The target is the circadian clock protein KaiB from Selenomonadales, shown here as a sequence that may be one domain of it.

Target sequence: MDELANVDYDYDQAATDPVNKYVLQLYIAGSTPRSQRAVINVQKICRESLTNFYELQVIDIFQQPFLAKAEQIFAVPTLIKKLPIPKRLFIGDMSDTETILASLE

Starting binder, an 87-residue minibinder and the first template: MKEEKLKKAYQIQLKIFYNFQENGSYDDDEEGFEEGKKLFKLFSRVIEKGFPKDAEKILKFVEKLENLSLEEISKELQKYLKELDKQ

Predicted structure:
């Protein structure tokens, strides 16, 4: 039954599902080739396999070193899945997409 | 300011280890990764202990390490940590 009043159309966003969102952080070292490959690979994973909902934050360790230190990043690129729990961490250029996808669930 | 010096010290630390990763100074194998991790933790400990005592001194020390080999960096870090522990 649709008894809910319509949401104000001024706030009618593109349809989003707020449940089961992936929250990902990808730590890179500037614009190096390995970092660029990791960004491309992770963006592909997100678009093709996490079509539900995701947030991806790309973090350059040289611009935000305190964040990198807080997450104990000593090698890059590093992908961290923060949500859904449990937290997962992957190191490399993210080219092994099947292994990464199997672990994101 | 002190926060900027800490930020720069961490940036140099990260740059050093990124360069070793790119130049193959430690292998991609498990043993090389573990040695790199141990050295990274030692480096972090020296910064954390040294920075509150003298931020400028620790930054200059870290800047000195940028041009050294892994073995020399390990030696300098251990030496500096011993000096910090005496204070």
């Amino acid at each position: 039954m649709d008894e809910l009043a319509n949401v104000d159309y001024d706030y009618d966003q593109a349809a989003t599902d707020p449940v089961n969102k992936y929250v990902l952080q990808l730590y890179i070292a500037g614009s190096t080739p390995r970092s660029q490959r990791a960004v491309i690979n992770v963006q592909k994973i997100c678009r093709e396999s996490l079509t539900n909902f995701y947030e991806l934050q790309v973090i350059d360790i040289f611009q935000q070193p305190f964040l990198a230190k807080a997450e104990q990043i000593f090698a890059v690129p590093t992908l961290i899945k923060k949500l859904p729990i449990p937290k997962r961490l992957f190191i490399g250029d993210m080219s092994d997409t099947e292994t990464i996808l199997a672990s994101l669930e | 300011m002190k926060e900027e010096k800490l930020k720069k010290a961490y940036q140099i630390q990260l740059k050093i280890f990124y360069n070793f990763q790119e130049n193959g100074s430690y292998d991609d194998d498990e043993e090389g990764f573990e040695e790199g991790k141990k050295l990274f933790k030692l480096f972090s400990r020296v910064i954390e202990k040294g920075f509150p005592k003298d931020a400028e001194k620790i930054l200059k020390f870290v800047e000195k390490l940028e041009n050294l080999s892994l073995e020399e960096i390990s030696k300098e870090l251990q030496k500096y940590l011993k000096e910090l522990d005496k204070q």

Structures and changes in binding alike were computed, the latter judged by how a prediction model rated the interface, and nothing was measured in the laboratory.

## Variant 1: K7E, I58S, Q78E

Lys7, on the binder's first helix, lay against the target's Pro65 and Phe66. Ile58 on helix 3 and Gln78 on helix 4 had no steady contact with the target. The three changes replaced a positive charge with a negative one, a nonpolar side chain with a small polar one, and a neutral amide with an acid.

This variant ranked lower, so the starting design remained the template. The model gave no reliable placement for the new side chains. Only position 7 had been in contact, but the changes came together and the contacts don't show which one mattered.

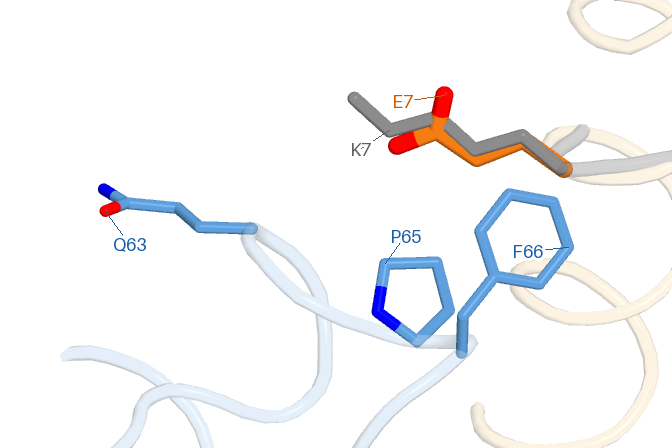
K7E laid onto the template's pose, near target residues Pro65 and Phe66; the old side chain is gray, the new one orange and the target's residues blue. These views use one predicted model apiece and draw its polar contacts as dashes; the text counts only contacts that most of the models share.

## Variant 2: L6N, Y10Q, F17Y, E22K

All four changes fell on helix 1. In the template, Leu6 packed against the target's Phe66, Tyr10 covered Phe66 and Lys69, and Phe17 only grazed Phe74. Glu22 formed a salt bridge with the target's Arg34.

The predicted affinity fell, and the template was kept. No new contacts could be read with confidence. One likely contributor is E22K, which would set a positive lysine near a positive arginine, though the other three changes may share the blame.

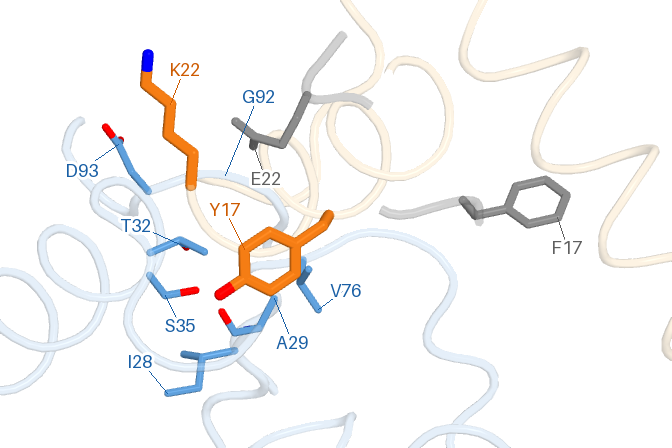
F17Y and E22K laid onto the template's pose, with target residues including Ala29, Thr32 and Val76.

## Variant 3: K15R, Y18H, S69T

Lys15 of helix 1 rested on the target's Phe62. Tyr18, on the same helix, touched Ala29, Thr32 and Val76 and hydrogen-bonded to Thr32. Ser69 sat in a binder loop, away from the target.

The modelled interface improved, and this variant became the new template. Arg15 kept both the positive charge and the contact with Phe62. His18 gave up Thr32 and its hydrogen bond but gained Phe62, while the unchanged Phe17 now packed on Phe74. Thr69 still touched nothing on the target. The added contacts with two target aromatics may have outweighed the lost hydrogen bond.

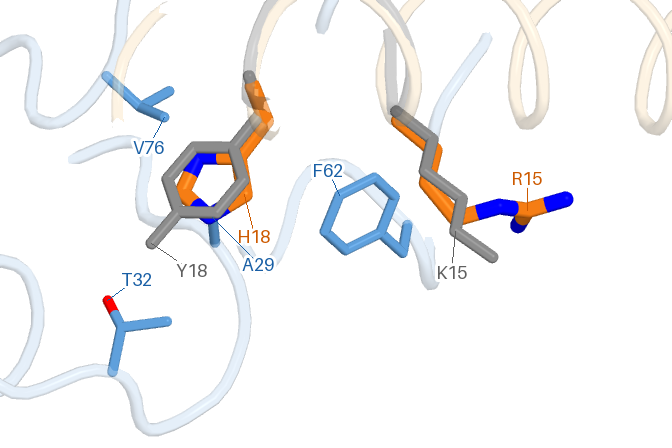
Y18H and K15R beside target residues Ala29, Thr32, Phe62 and Val76.

## Variant 4: D28E, F33L

Asp28, in a loop of the binder, had no steady partner on the target. Phe33, on helix 2, packed against the target's Phe74 and Ile91.

This variant ranked higher and was carried forward as the template. Glu28 formed a salt bridge with the target's Arg34, Leu33 held on to both Phe74 and Ile91, and the binder's Phe40 gained a contact with Gln72. The new pairing of opposite charges is a plausible reason, but F33L was not tested apart from it.

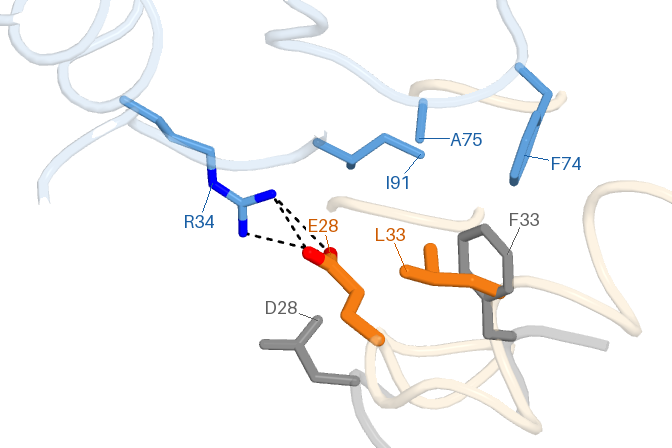
F33L and D28E near target residues Arg34, Phe74, Ala75 and Ile91.

## Variant 5: K7E, E28D

K7E returned, this time with a change that shortened the acid at position 28. Lys7 still lay on the target's Pro65 and Phe66, and Glu28 held its salt bridge with Arg34.

The predicted affinity fell sharply, and the template stayed in place. Yet Glu7 touched the same two residues as Lys7 had, and Asp28 kept the salt bridge. The contacts therefore don't explain so large a drop.

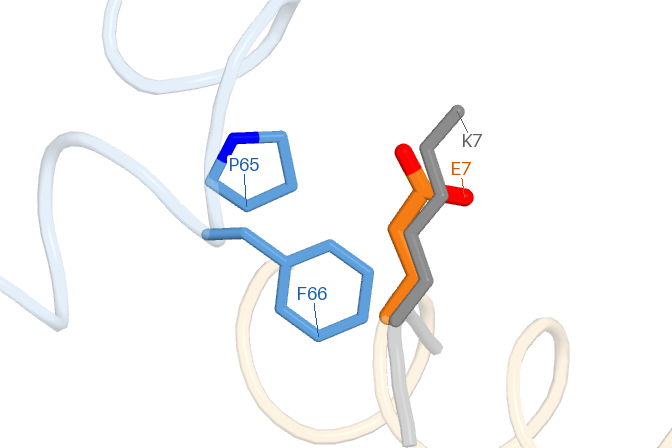
K7E against target residues Pro65 and Phe66.

## Variant 6: Y10M, Q11I, G36Y, F40M

On helix 1, Tyr10 covered the target's Phe66 and Lys69, while Gln11 touched Pro65 and its side chain hydrogen-bonded to the backbone of Phe62. On helix 2, Gly36 brushed Phe74, and Phe40 packed on Gln72, Ile73 and Phe74.

The modelled interface deteriorated badly, so the template was unchanged. None of the four new side chains was placed reliably. Isoleucine's side chain cannot hydrogen-bond as glutamine's did, which may account for part of the loss.

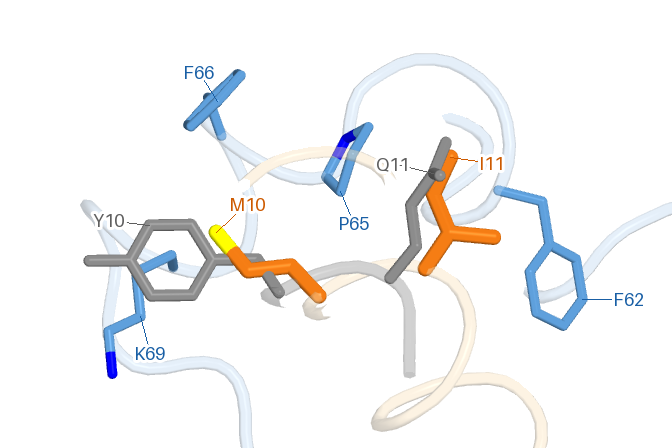
Y10M and Q11I near target residues Phe62, Pro65, Phe66 and Lys69.

## Variant 7: Y10D, L14E, Q21E, K41R

Three of these changes put an acid on helix 1. Tyr10 sat on the target's Phe66 and Lys69, and Leu14 was nestled among Ile61, Phe62, Pro65 and Ala68. Gln21 touched Ala75 and hydrogen-bonded to the backbone of Val76. Lys41, on helix 2, made only slight contact with Gln72.

This variant ranked far lower, and the template stood. Its contacts could not be resolved. A charged glutamate among the nonpolar neighbors of position 14 is a likely problem, though not one isolated here.

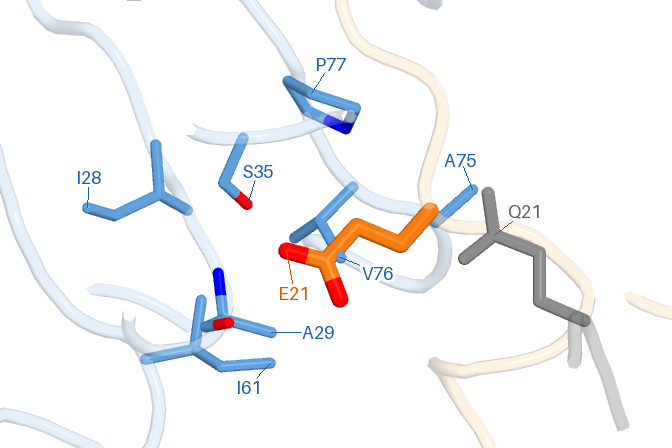
Q21E laid onto the template's pose, near target residues Ala75 and Val76.

## Variant 8: L14H, G36S

Leu14 still filled the nonpolar patch formed by the target's Ile61, Phe62, Pro65 and Ala68. Gly36, on helix 2, lay at the edge of Phe74.

The variant ranked lower, and the template did not change. His14 retained only Ile61 of the four contacts, Ser36 stayed at the margin of Phe74, and Phe40 lost Gln72. Histidine is more polar than leucine, which probably suits this patch less well.

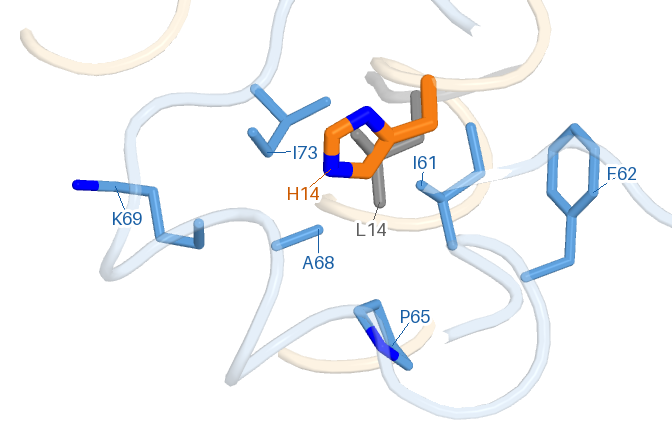
L14H among target residues Ile61, Phe62, Pro65 and Ala68.

## Variant 9: K7E, G36S

Both changes had been seen before, but not together. Lys7 lay on the target's Pro65 and Phe66, and Gly36 barely reached Phe74.

Predicted affinity rose, making this variant the new template. Glu7 kept the contacts of Lys7, and Ser36 now packed properly on Phe74. That firmer contact may have helped. Since each change had also appeared in lower-ranked variants, neither can be called favorable in every setting.

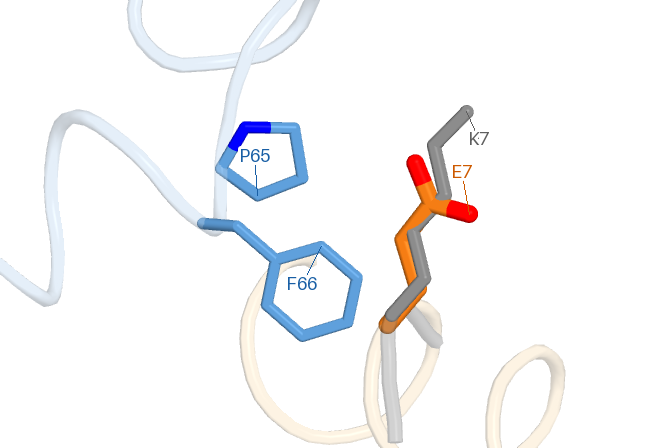
K7E beside target residues Pro65 and Phe66.

## Variant 10: E7D, L14Q, E28R

Glu7 touched the target's Pro65 and Phe66, Leu14 sat among Ile61, Phe62, Pro65 and Ala68, and Glu28 paired with Arg34. The changes shortened one acid, made the leucine position polar and reversed the charge in the loop.

The result was a much lower rank, with the template retained. No new contact was modelled with confidence. Arg28 would face the target's Arg34 with a like charge, a probable handicap, and the polar Gln14 may have added to it.

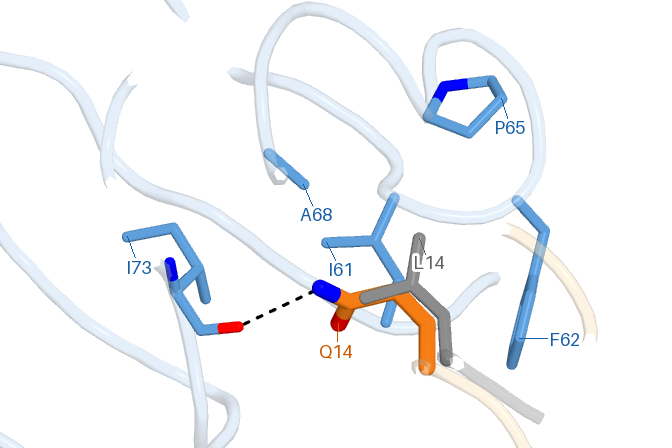
L14Q near target residues Ile61, Phe62, Pro65 and Ala68.

## Variant 11: Y10E, Q11V, F40M, S44E

Tyr10 packed on the target's Phe66 and Lys69. Gln11 now touched only Pro65, Phe40 covered Ile73 and Phe74, and Ser44, also on helix 2, came only lightly near Lys69.

The modelled interface deteriorated greatly, and the template was kept. The new side chains had no dependable positions. Y10E removed an aromatic ring that had lain against Phe66, a likely cost, but four simultaneous changes leave the cause open.

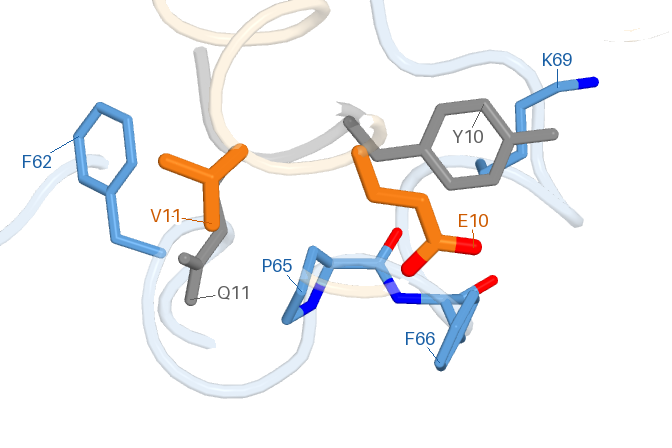
Y10E and Q11V laid onto the template's pose, near target residues Phe62, Pro65, Phe66 and Lys69.

## Variant 12: L6N, Y10L, R15M, K37S

Leu6 and Tyr10 both packed on the target's Phe66, with Tyr10 also reaching Lys69. Arg15 lay on Phe62, and Lys37, on helix 2, rested against Phe74.

This variant ranked far lower and left the template as it was. Its contacts, too, were unclear. Asparagine is a poor nonpolar partner for Phe66, so L6N may have contributed, along with any of the other three.

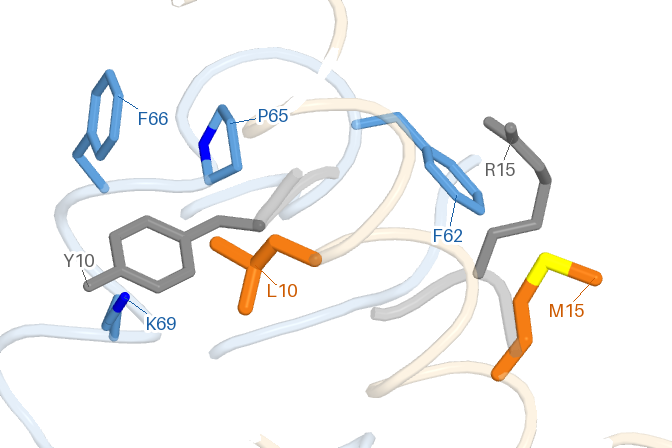
Y10L and R15M near target residues Phe62, Pro65, Phe66 and Lys69.

## Variant 13: R15Y, F40A, S44Q

Arg15 lay on the target's Phe62, Phe40 packed on Ile73 and Phe74, and Ser44 made slight contact with Lys69.

Predicted affinity dropped by a wide margin, and the template held. The model did not settle on a clear arrangement. Alanine is far smaller than phenylalanine and would leave much less surface against Ile73 and Phe74, a likely part of the loss.

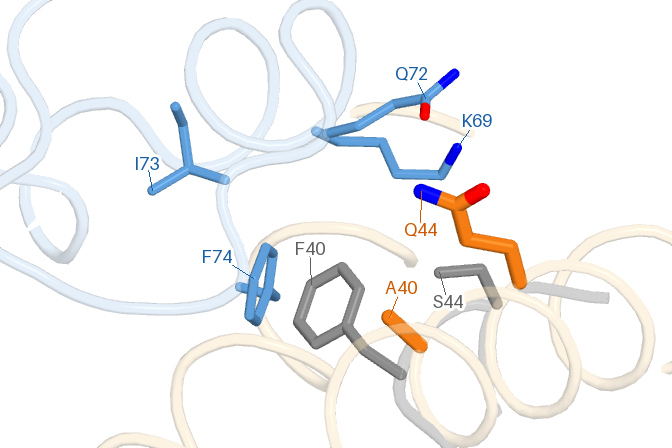
F40A and S44Q laid onto the template's pose, near target residues Lys69, Gln72, Ile73 and Phe74.

## Variant 14: E3L, Q11E, Q13M, E48D

On helix 1, Glu3 touched the target's Phe66, Gln11 touched Pro65, and Gln13 had no steady contact. Glu48, on helix 2, formed a salt bridge with Lys69.

The modelled interface improved, and this variant became the template. Leu3 only skimmed Phe66, and Glu11 lightly touched Phe62 and Pro65. Met13 packed on Lys69, Asp48 kept the salt bridge, and Phe17 again packed on Phe74. The new contacts of Met13 and Phe17 may have made up for the looser ones, though no single change can be credited.

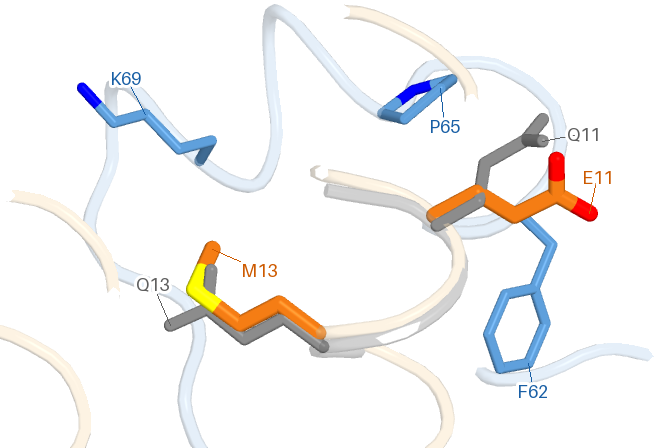
Q11E and Q13M near target residues Phe62, Pro65 and Lys69.

## Variant 15: I58S, Y80K

Ile58 on helix 3 and Tyr80 on helix 4 both lacked steady contact with the target. Each change introduced a more polar side chain.

The variant ranked higher and replaced the template. Ser58 and Lys80 also stayed clear of the target, so direct contacts don't explain the gain. I58S had earlier been part of a lower-ranked variant, which makes its own effect uncertain.

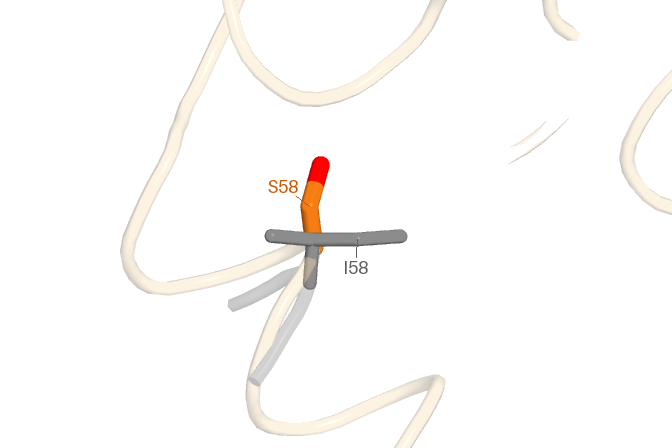
I58S on binder helix 3, with no target residue close enough to be drawn.

## Variant 16: E28M, F40M

Glu28 held its salt bridge with the target's Arg34, and Phe40 packed on Gln72, Ile73 and Phe74.

This variant ranked far lower, and the template stayed. Met28 had no steady contact, and Met40 kept only Phe74. Elsewhere in the binder, Met13 lost Lys69, Leu14 lost Phe62 and Phe17 lost Phe74, although Glu11 packed on Pro65 and Glu22 formed a salt bridge with Arg34. Methionine carries no charge to pair with Arg34, a likely part of the fall.

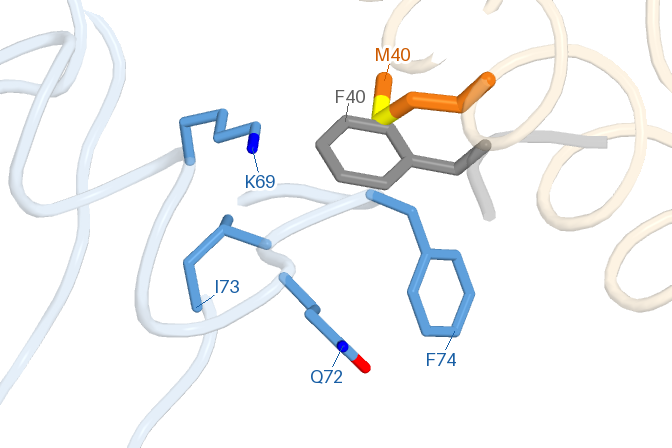
F40M near target residues Lys69, Gln72, Ile73 and Phe74.

## The best design

Variant 15 finished as the best design, ranking far higher than the starting binder.

Final binder sequence: MKLEKLEKAYEIMLRIFHNFQENGSYDEDEEGLEESKKLFKLFSRVIDKGFPKDAEKSLKFVEKLENLTLEEISKELQKKLKELDKQ

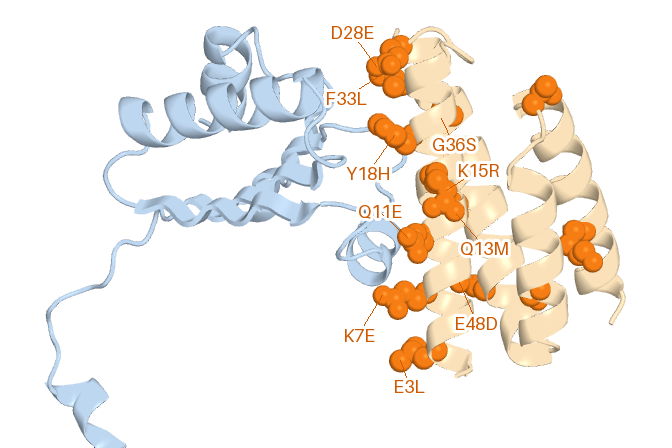
The whole final complex, with the target in pale blue, the binder in pale orange and the side chains that differ from the start as orange spheres.

## What this target wants from a binder

The predictions favor a nonpolar face on helix 1. Leu14 fits among the target's Ile61, Phe62, Pro65 and Ala68, and His, Glu and Gln there all appeared in lower-ranked variants. Leu6 and Tyr10 cover Phe66; every replacement tried at either position ranked lower, always alongside other changes. Arg15 suits Phe62, whereas Met and Tyr at that position came with large losses.

On helix 2, a large aromatic at position 40 is favored against Ile73 and Phe74, since Met and Ala appeared only in far lower-ranked variants. Leu33 serves well against Phe74 and Ile91.

Charge matters at the edges. An acid at position 28 suits the target's Arg34, with Arg or Met best avoided, and an acid at position 48 pairs with Lys69. Position 11 accepted Glu but not Ile or Val in the combinations tried.

Some lessons stay open. K7E, G36S and I58S each appeared in both higher- and lower-ranked variants, so their value seems to depend on the accompanying changes.